Substitutions in a minibinder against a DUF1850 domain-containing protein

The target was a DUF1850 domain-containing protein from Oceanospirillales.

Target sequence: MLRNLLLLVCLSAPQVAANDYWLVINPDASALQKRIALHEGDGWCLHWQHSVAGFTVKDCFRIDAGRLLLESSHQPDFAAGLGHIEGRGVQVSDGRGGYWIRDINSPLPHNSMRLRVGSKEVNHRLVFDDLNKISLSEPFANQGIELYLQPRTEN

Starting binder sequence: MLTEEEQEVYEKQKKAVKEFAKESGLNNVEIELVGLDVEPEFSAGLFLIKTKKAVIIARYYGDPIDSIQMYDLPPEDIK

Predicted structure:
């Protein structure tokens, strides 16, 4: 066998740009999109909070092999009924009156979801792994939006 | 079996989910309640929206939050 081993090494290194993505926020009532640059394996959580009730709900997502996954949900005890989704995740107490639904890991078809954004008072927002935050309620309270994942190409 | 209070919350939430589905371009839908949580500080409901092409999960967080989260179920999860 007189093949050049260098050719095999070149085939093992996919381009990093193929692992880059936009998270697109596409509002129904406006032509202005927002895009967030992310990488494979990056995640974010959708947070909301009612200031009077003093609780936070977190639905957390991750990019896995180019797919948008719903990974987990963290809810206070009063939302326990919503944690009872048959065939979806494992409910685990957080030891402080709330619980996680972990290991949901459900890929969203078309890498997209729709959200009717809550009021400004509940401060619906995206919170990224680097703790950067993007408010949804400030620009889009009580409006529909689409969130979707799109490949990002670097030349 | 829903209590009287739960039935009132369910009807309000179902109406809101149905309206958002229509605004989202979904037609001829059937809506099935999966779970309902009614607490002093808020309410929440989990619904399946069934169309000709898809089964969609909708999570409604009721008044005062009043938000709806919708996404299609993957084919492997429809059962």
């Amino acid at each position: 066998m007189l093949r050049n081993l260098l050719l095999l090494v070149c085939l093992s290194a996919p381009q990093v740009a193929a692992n880059d993505y936009w998270l697109v926020i596409n509002p129904d009532a406006s032509a202005l999109q927002k895009r967030i640059a992310l990488h494979e394996g990056d995640g974010w959580c959708l947070h909301w909070q009612h200031s009077v009730a003093g609780f936070t709900v977190k639905d957390c997502f991750r990019i896995d092999a180019g797919r948008l996954l719903l990974e987990s949900s963290h809810q206070p005890d009063f939302a326990a009924g919503l944690g009872h989704i048959e065939g979806r995740g494992v409910q685990v107490s957080d030891g402080r009156g709330g619980y996680w639904i972990r290991d949901i890991n459900s890929p969203l078809p078309h890498n997209s979801m729709r959200l009717r954004v809550g009021s400004k008072e509940v401060n619906h927002r995206l919170v990224f792994d680097d703790l950067n935050k993007i408010s949804l309620s400030e620009p889009f309270a009580n409006q529909g939006i689409e969130l979707y994942l799109q490949p990002r190409t670097e030349n | 079996m829903l209590t009287e209070e739960e039935q009132e919350v369910y009807e309000k939430q179902k109406k809101a989910v149905k309206e958002f589905a229509k605004e989202s371009g979904l037609n001829n839908v059937e809506i099935e309640l999966v779970g309902l949580d009614v607490e002093p500080e808020f309410s929440a409901g989990l619904f399946l929206i069934k169309t000709k092409k898809a089964v969609i999960i909708a999570r409604y967080y009721g008044d005062p939050i009043d938000s709806i989260q919708m996404y299609d179920l993957p084919p492997e999860d429809i059962k």

All structures and binding outcomes reported here were predicted by computation, not measured.

In the first trial, the L46V and Q69L variant was predicted to bind far better than the starting design. Binder position 46, on strand 2, traded contact with target I85 for L82. On strand 4, Q69 had rested against target L115, whereas leucine also reached target L46 and M113. A nonpolar side chain probably suited this hydrophobic patch, although neither substitution was tested alone. The variant became the running best.

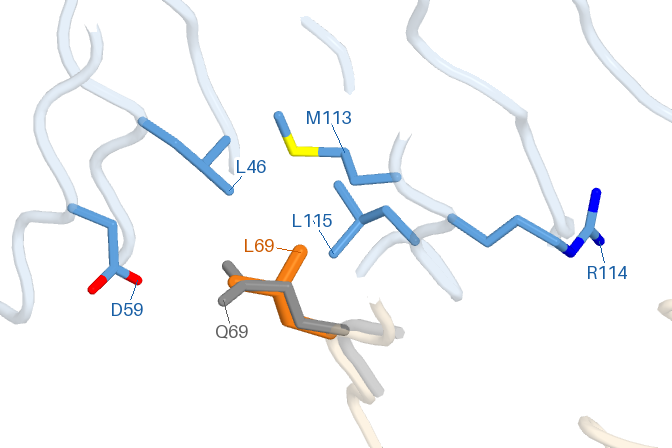
Q69L among target L46, M113 and L115, with the old side chain in gray, the new one in orange and target residues in blue. Throughout, dashed lines are the polar contacts of just the one model drawn; the description keeps to bonds found in a majority of the models.

With G35N and I57K, the modelled binder gripped the target better, and both substitutions were carried forward. Binder position 35, on strand 1, shifted a marginal contact from target L82 to G81. On strand 3, I57 had lacked a steady partner, while lysine brushed target L82, H84 and I85. These light contacts explained little, though a new salt bridge between binder E76 and target R88 may have contributed.

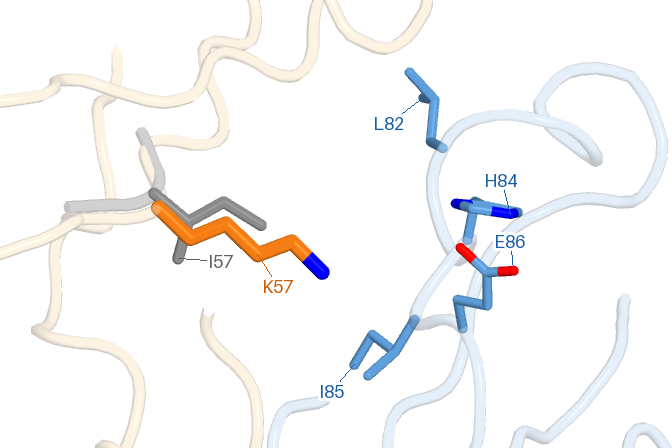
I57K near target L82, H84, I85 and E86.

Following S24Y and L69W, predicted binding was far weaker than for the running best. Tyrosine on binder helix 1 lost the serine's hydrogen bond to target R114. Tryptophan reached beyond target M113 and L115 to W48 and D59, and the binder shifted, its F42 leaving target F55 and F78. Excess bulk was a plausible cause.

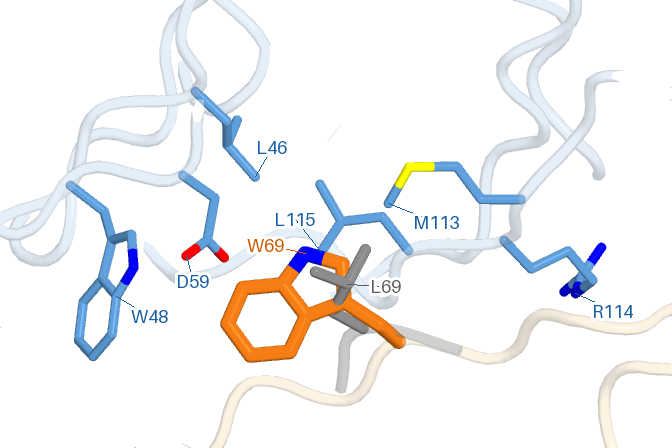
L69W among target W48, D59, M113 and L115.

Given D72N and E76K, the variant was expected to roughly equal the running best, and was not adopted. Binder position 72 kept its contact with target P109. The charge reversal at loop position 76 removed the salt bridge to target R88, a loss perhaps offset by new contacts, including a salt bridge from binder K57 to target E86.

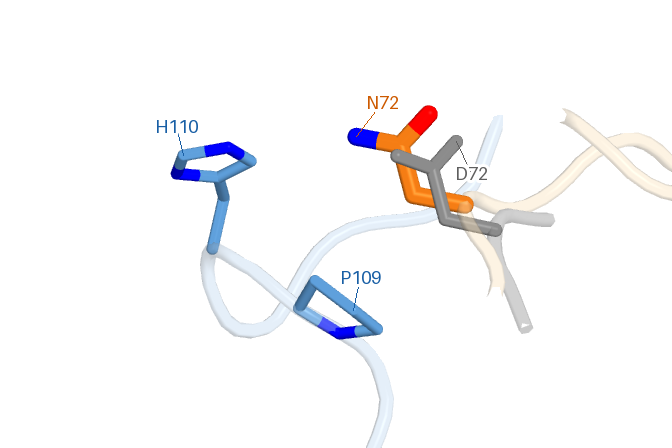
D72N beside target P109 and H110.

For the I68K variant, predicted affinity fell sharply. On binder strand 4, I68 had formed a backbone hydrogen bond with target R116 and packed against it. The variant could not be placed reliably on the target, possibly because lysine brought a positive charge beside that arginine.

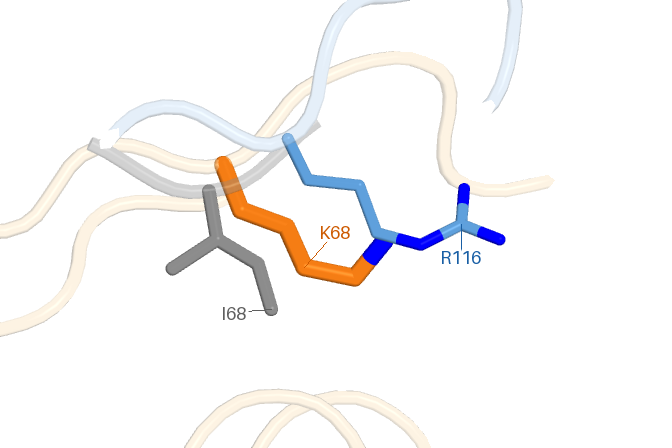
I68K with target R116.

The D77P variant was predicted to bind far worse than the running best. The binder's loop aspartate had formed a salt bridge with target R88, whereas proline only grazed target G87. The neighboring bridge from binder E76 also disappeared, suggesting that this loop's acidic hold on R88 mattered.

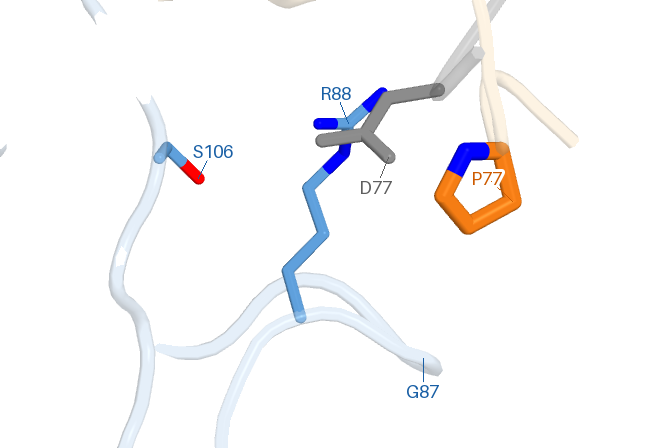
D77P near target G87, R88 and S106.

With I65E, the computed grip on the target was about the same, and the running best stood. The binder's loop isoleucine had lain against target W48, H50 and V122, while glutamate only skimmed target S119 and N142. That packing appeared dispensable.

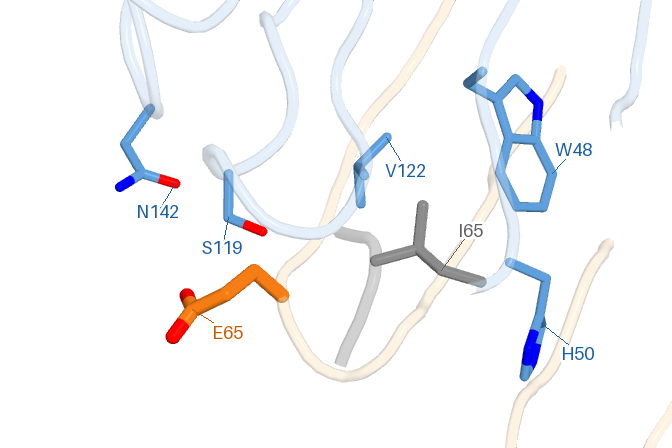
I65E with target W48, H50, S119, V122 and N142.

Following D66K and S67L, the target was predicted to be bound far more weakly than by the running best. Both original strand 4 residues had touched the target only lightly. Both replacements pressed against target W48, and leucine also met target H124. Crowding, or added positive charge near target R116, may have outweighed the extra contact.

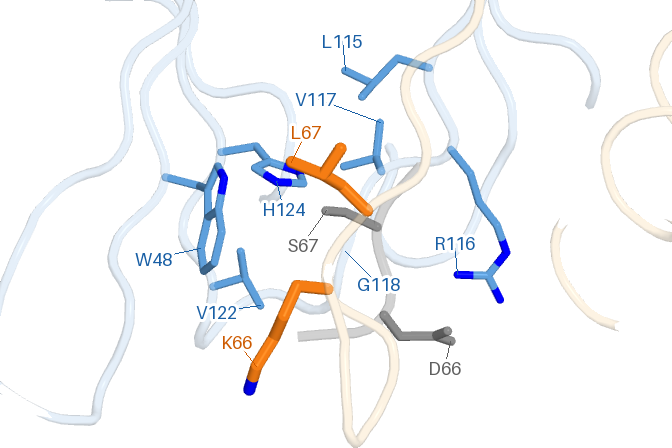
D66K and S67L near target W48, R116 and H124.

Given M70E, the variant was expected to fall far short of the running best. Binder M70 had paired with the backbone of target R114 and packed against that residue, but the variant had no dependable binding position. Although glutamate can pair with arginine, it apparently could not replace methionine's nonpolar packing.

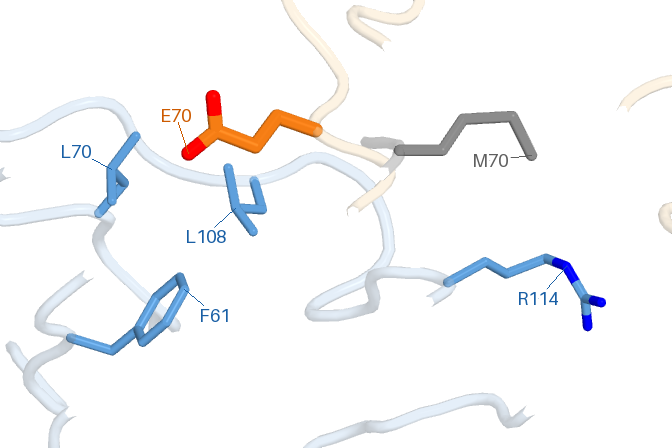
M70E laid onto the earlier design's pose, with target F61, L70, L108 and R114.

For the S24P variant, predicted affinity stayed about level, and serine was retained. Proline lost the hydrogen bond and packing with target R114, while binder F20 gained a backbone hydrogen bond to that residue. The serine's bond thus seemed replaceable, and its loss alone was unlikely to explain the result of S24Y with L69W.

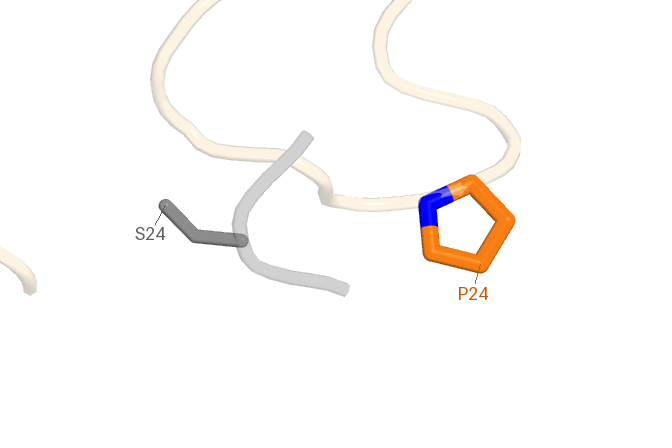
S24P, with the old binder laid onto the new pose and no target residue close enough to draw.

The I65H and Y71L variant was predicted to bind about as well as the running best, and was not kept. Histidine preserved the packing against target W48, H50 and V122. Leucine on strand 4 held target L108 and M113 and added F61, suggesting that this hydrophobic patch did not require an aromatic partner.

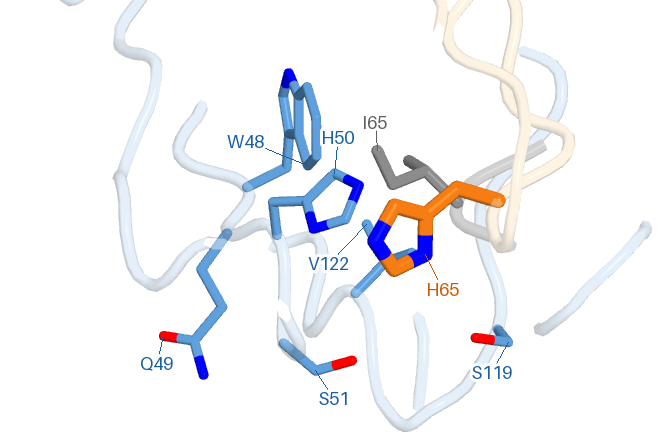
I65H among target W48, H50 and V122.

With I65P, the modelled binder gripped about equally well, leaving the running best unchanged. Proline lay against target S119 instead of W48, H50 and V122. Acidic, aromatic and cyclic replacements had now all been tolerated at this loop position.

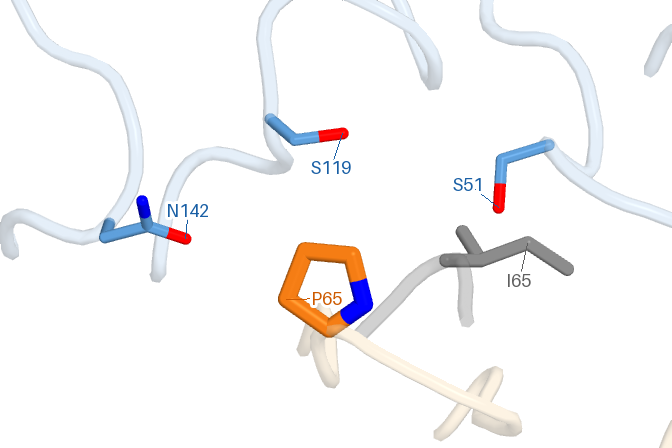
I65P near target S51, S119 and N142, with the old binder laid onto the new pose.

Following R59K and I68M, predicted binding roughly matched the running best, and neither was adopted. Lysine on binder strand 3 preserved the salt bridge to target D59 and added packing and a hydrogen bond to target L82. Methionine kept the backbone bond to target R116 but lost the packing. Each substitution conserved its side chain's general character, which may explain the tolerance.

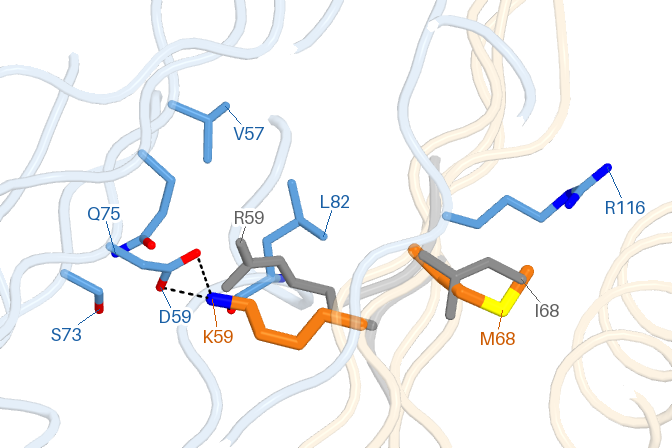
R59K and I68M with target D59, L82 and R116.

Given I68W, the variant was expected to fall well below the running best. Tryptophan retained both the backbone bond and the packing with target R116, but binder F20 lost contact with target R114. The large ring may have disturbed the fit of the binder's helix.

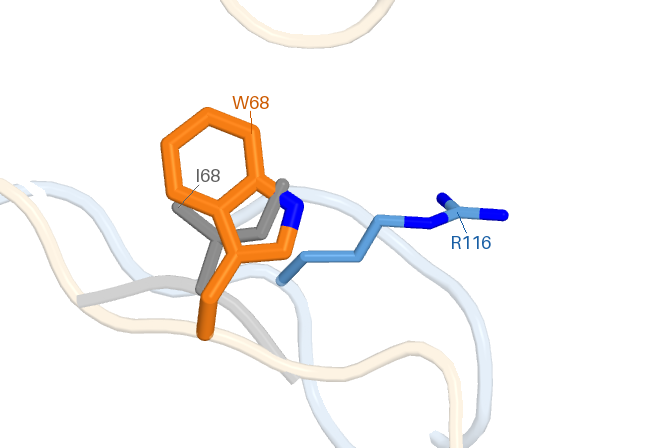
I68W beside target R116.

For the E41G variant, computed affinity was essentially unchanged, and the substitution was not kept. The binder's loop glutamate had only brushed target H50, whereas glycine made a backbone hydrogen bond to it, with no evident net benefit.

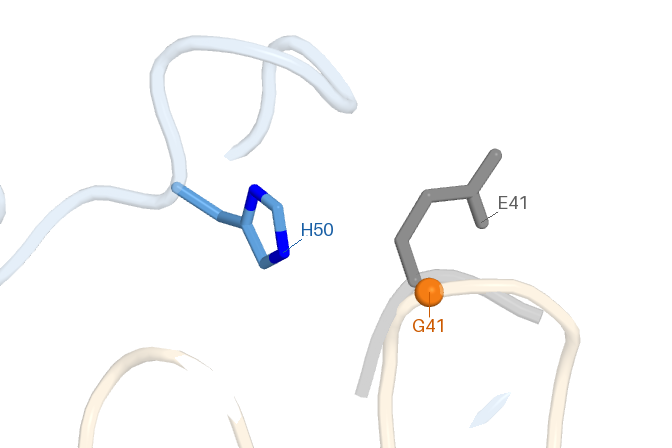
E41G beside target H50.

The D37K variant was predicted to bind better and became the running best. On binder strand 1, aspartate had scarcely reached target F78 and A79, while lysine packed against target L82, plausibly through its long aliphatic stem. Binder N35 also settled against target L82, binder Y61 met target F55, and binder G62 gained a backbone hydrogen bond to target H50.

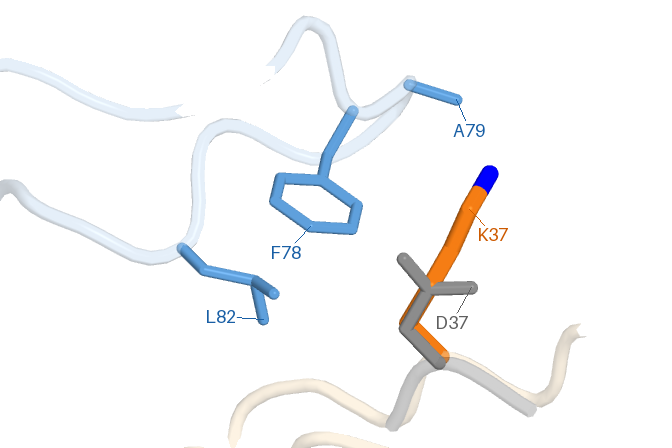
D37K near target F78, A79 and L82.

With I68Y, the predicted grip was far weaker than that of the new running best. Tyrosine kept the backbone bond to target R116 without the packing, and binder F20 lost contact with target G144. As with tryptophan, an aromatic ring seemed to fit poorly where isoleucine or methionine had been accommodated.

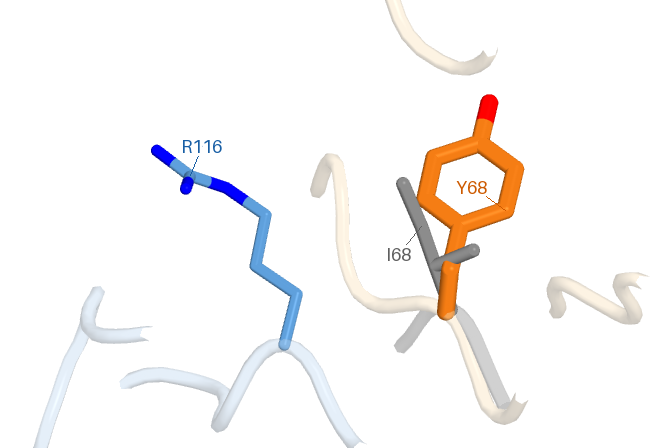
I68Y beside target R116.

Following G62S and M70Y, modelled binding was far worse than for the running best. Serine on strand 3 lost glycine's backbone hydrogen bond to target H50. Tyrosine kept methionine's contacts with target R114 and added a hydrogen bond, but binder F20, K57 and Y61 lost contacts with target G144, H84 and V57, respectively. Either substitution could have been responsible.

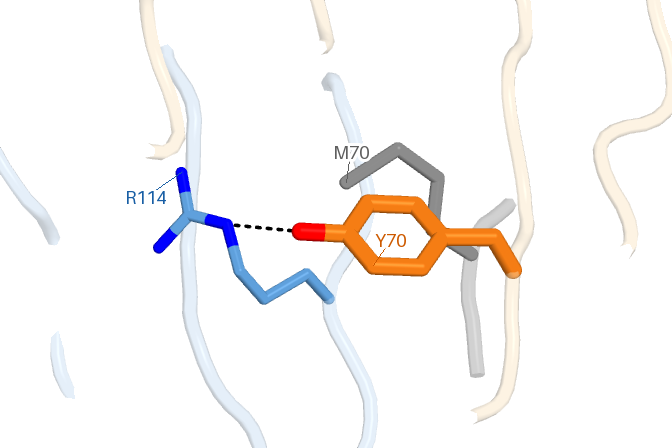
M70Y beside target R114.

Given E41L and M70D, the variant was expected to trail the running best by a wide margin. Leucine kept glutamate's contact with target A53 but not V52. Aspartate lost the backbone pairing with target R114 and lay near the like-charged target D59 as the binder shifted. The resemblance to M70E pointed to the acidic residue, although E41L was not tested separately.

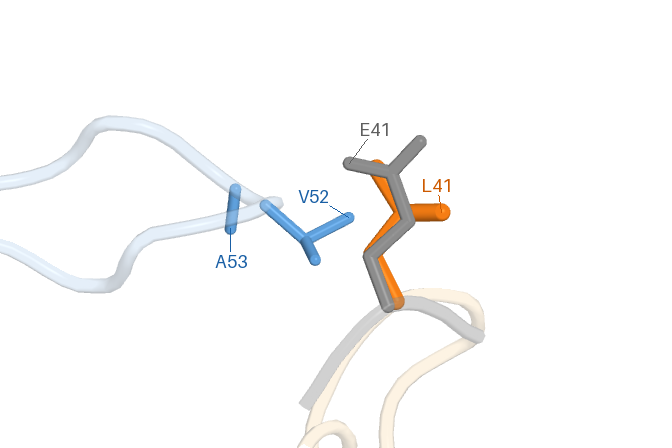
E41L beside target V52 and A53.

The best design overall carried G35N, D37K, L46V, I57K and Q69L. It was predicted to bind far better than the starting design, through a confidently modelled interface.

Final binder sequence: MLTEEEQEVYEKQKKAVKEFAKESGLNNVEIELVNLKVEPEFSAGVFLIKTKKAVIKARYYGDPIDSILMYDLPPEDIK

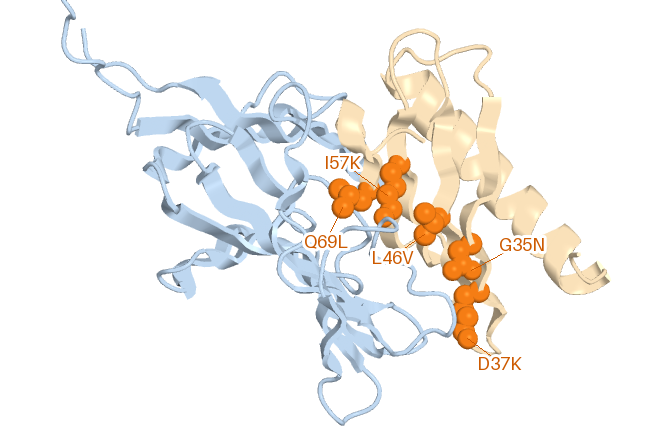
The whole final complex, with the target in pale blue, the binder in pale orange and side chains that differ from the start as orange spheres.

Overall, the predictions favored a binder whose strand 4 paired with the backbone of target R114 and R116 and carried nonpolar, nonaromatic side chains. These were isoleucine or possibly methionine at position 68, leucine at 69 against target M113 and L115, and methionine at 70. Around this strand, the favored design placed binder F20 against target R114 to R116, binder F42 and Y61 against target aromatics including F55, and binder N35, K37 and V46 around target L82. It also kept a positive charge at binder position 59 for target D59, a hydrophobic residue at 71 for target L108, and aspartate at 77 for target R88.

Binder position 65 tolerated varied side chains, and S24P and E41G were about neutral. The predictions disfavored lysine or aromatic rings at binder position 68, acidic residues at 70 and proline at 77. On evidence from paired substitutions only, they also disfavored tryptophan at 69, tyrosine at 70 combined with serine at 62, and larger residues in place of binder D66 and S67, which in the final design formed hydrogen bonds with target H50, S51 and H124.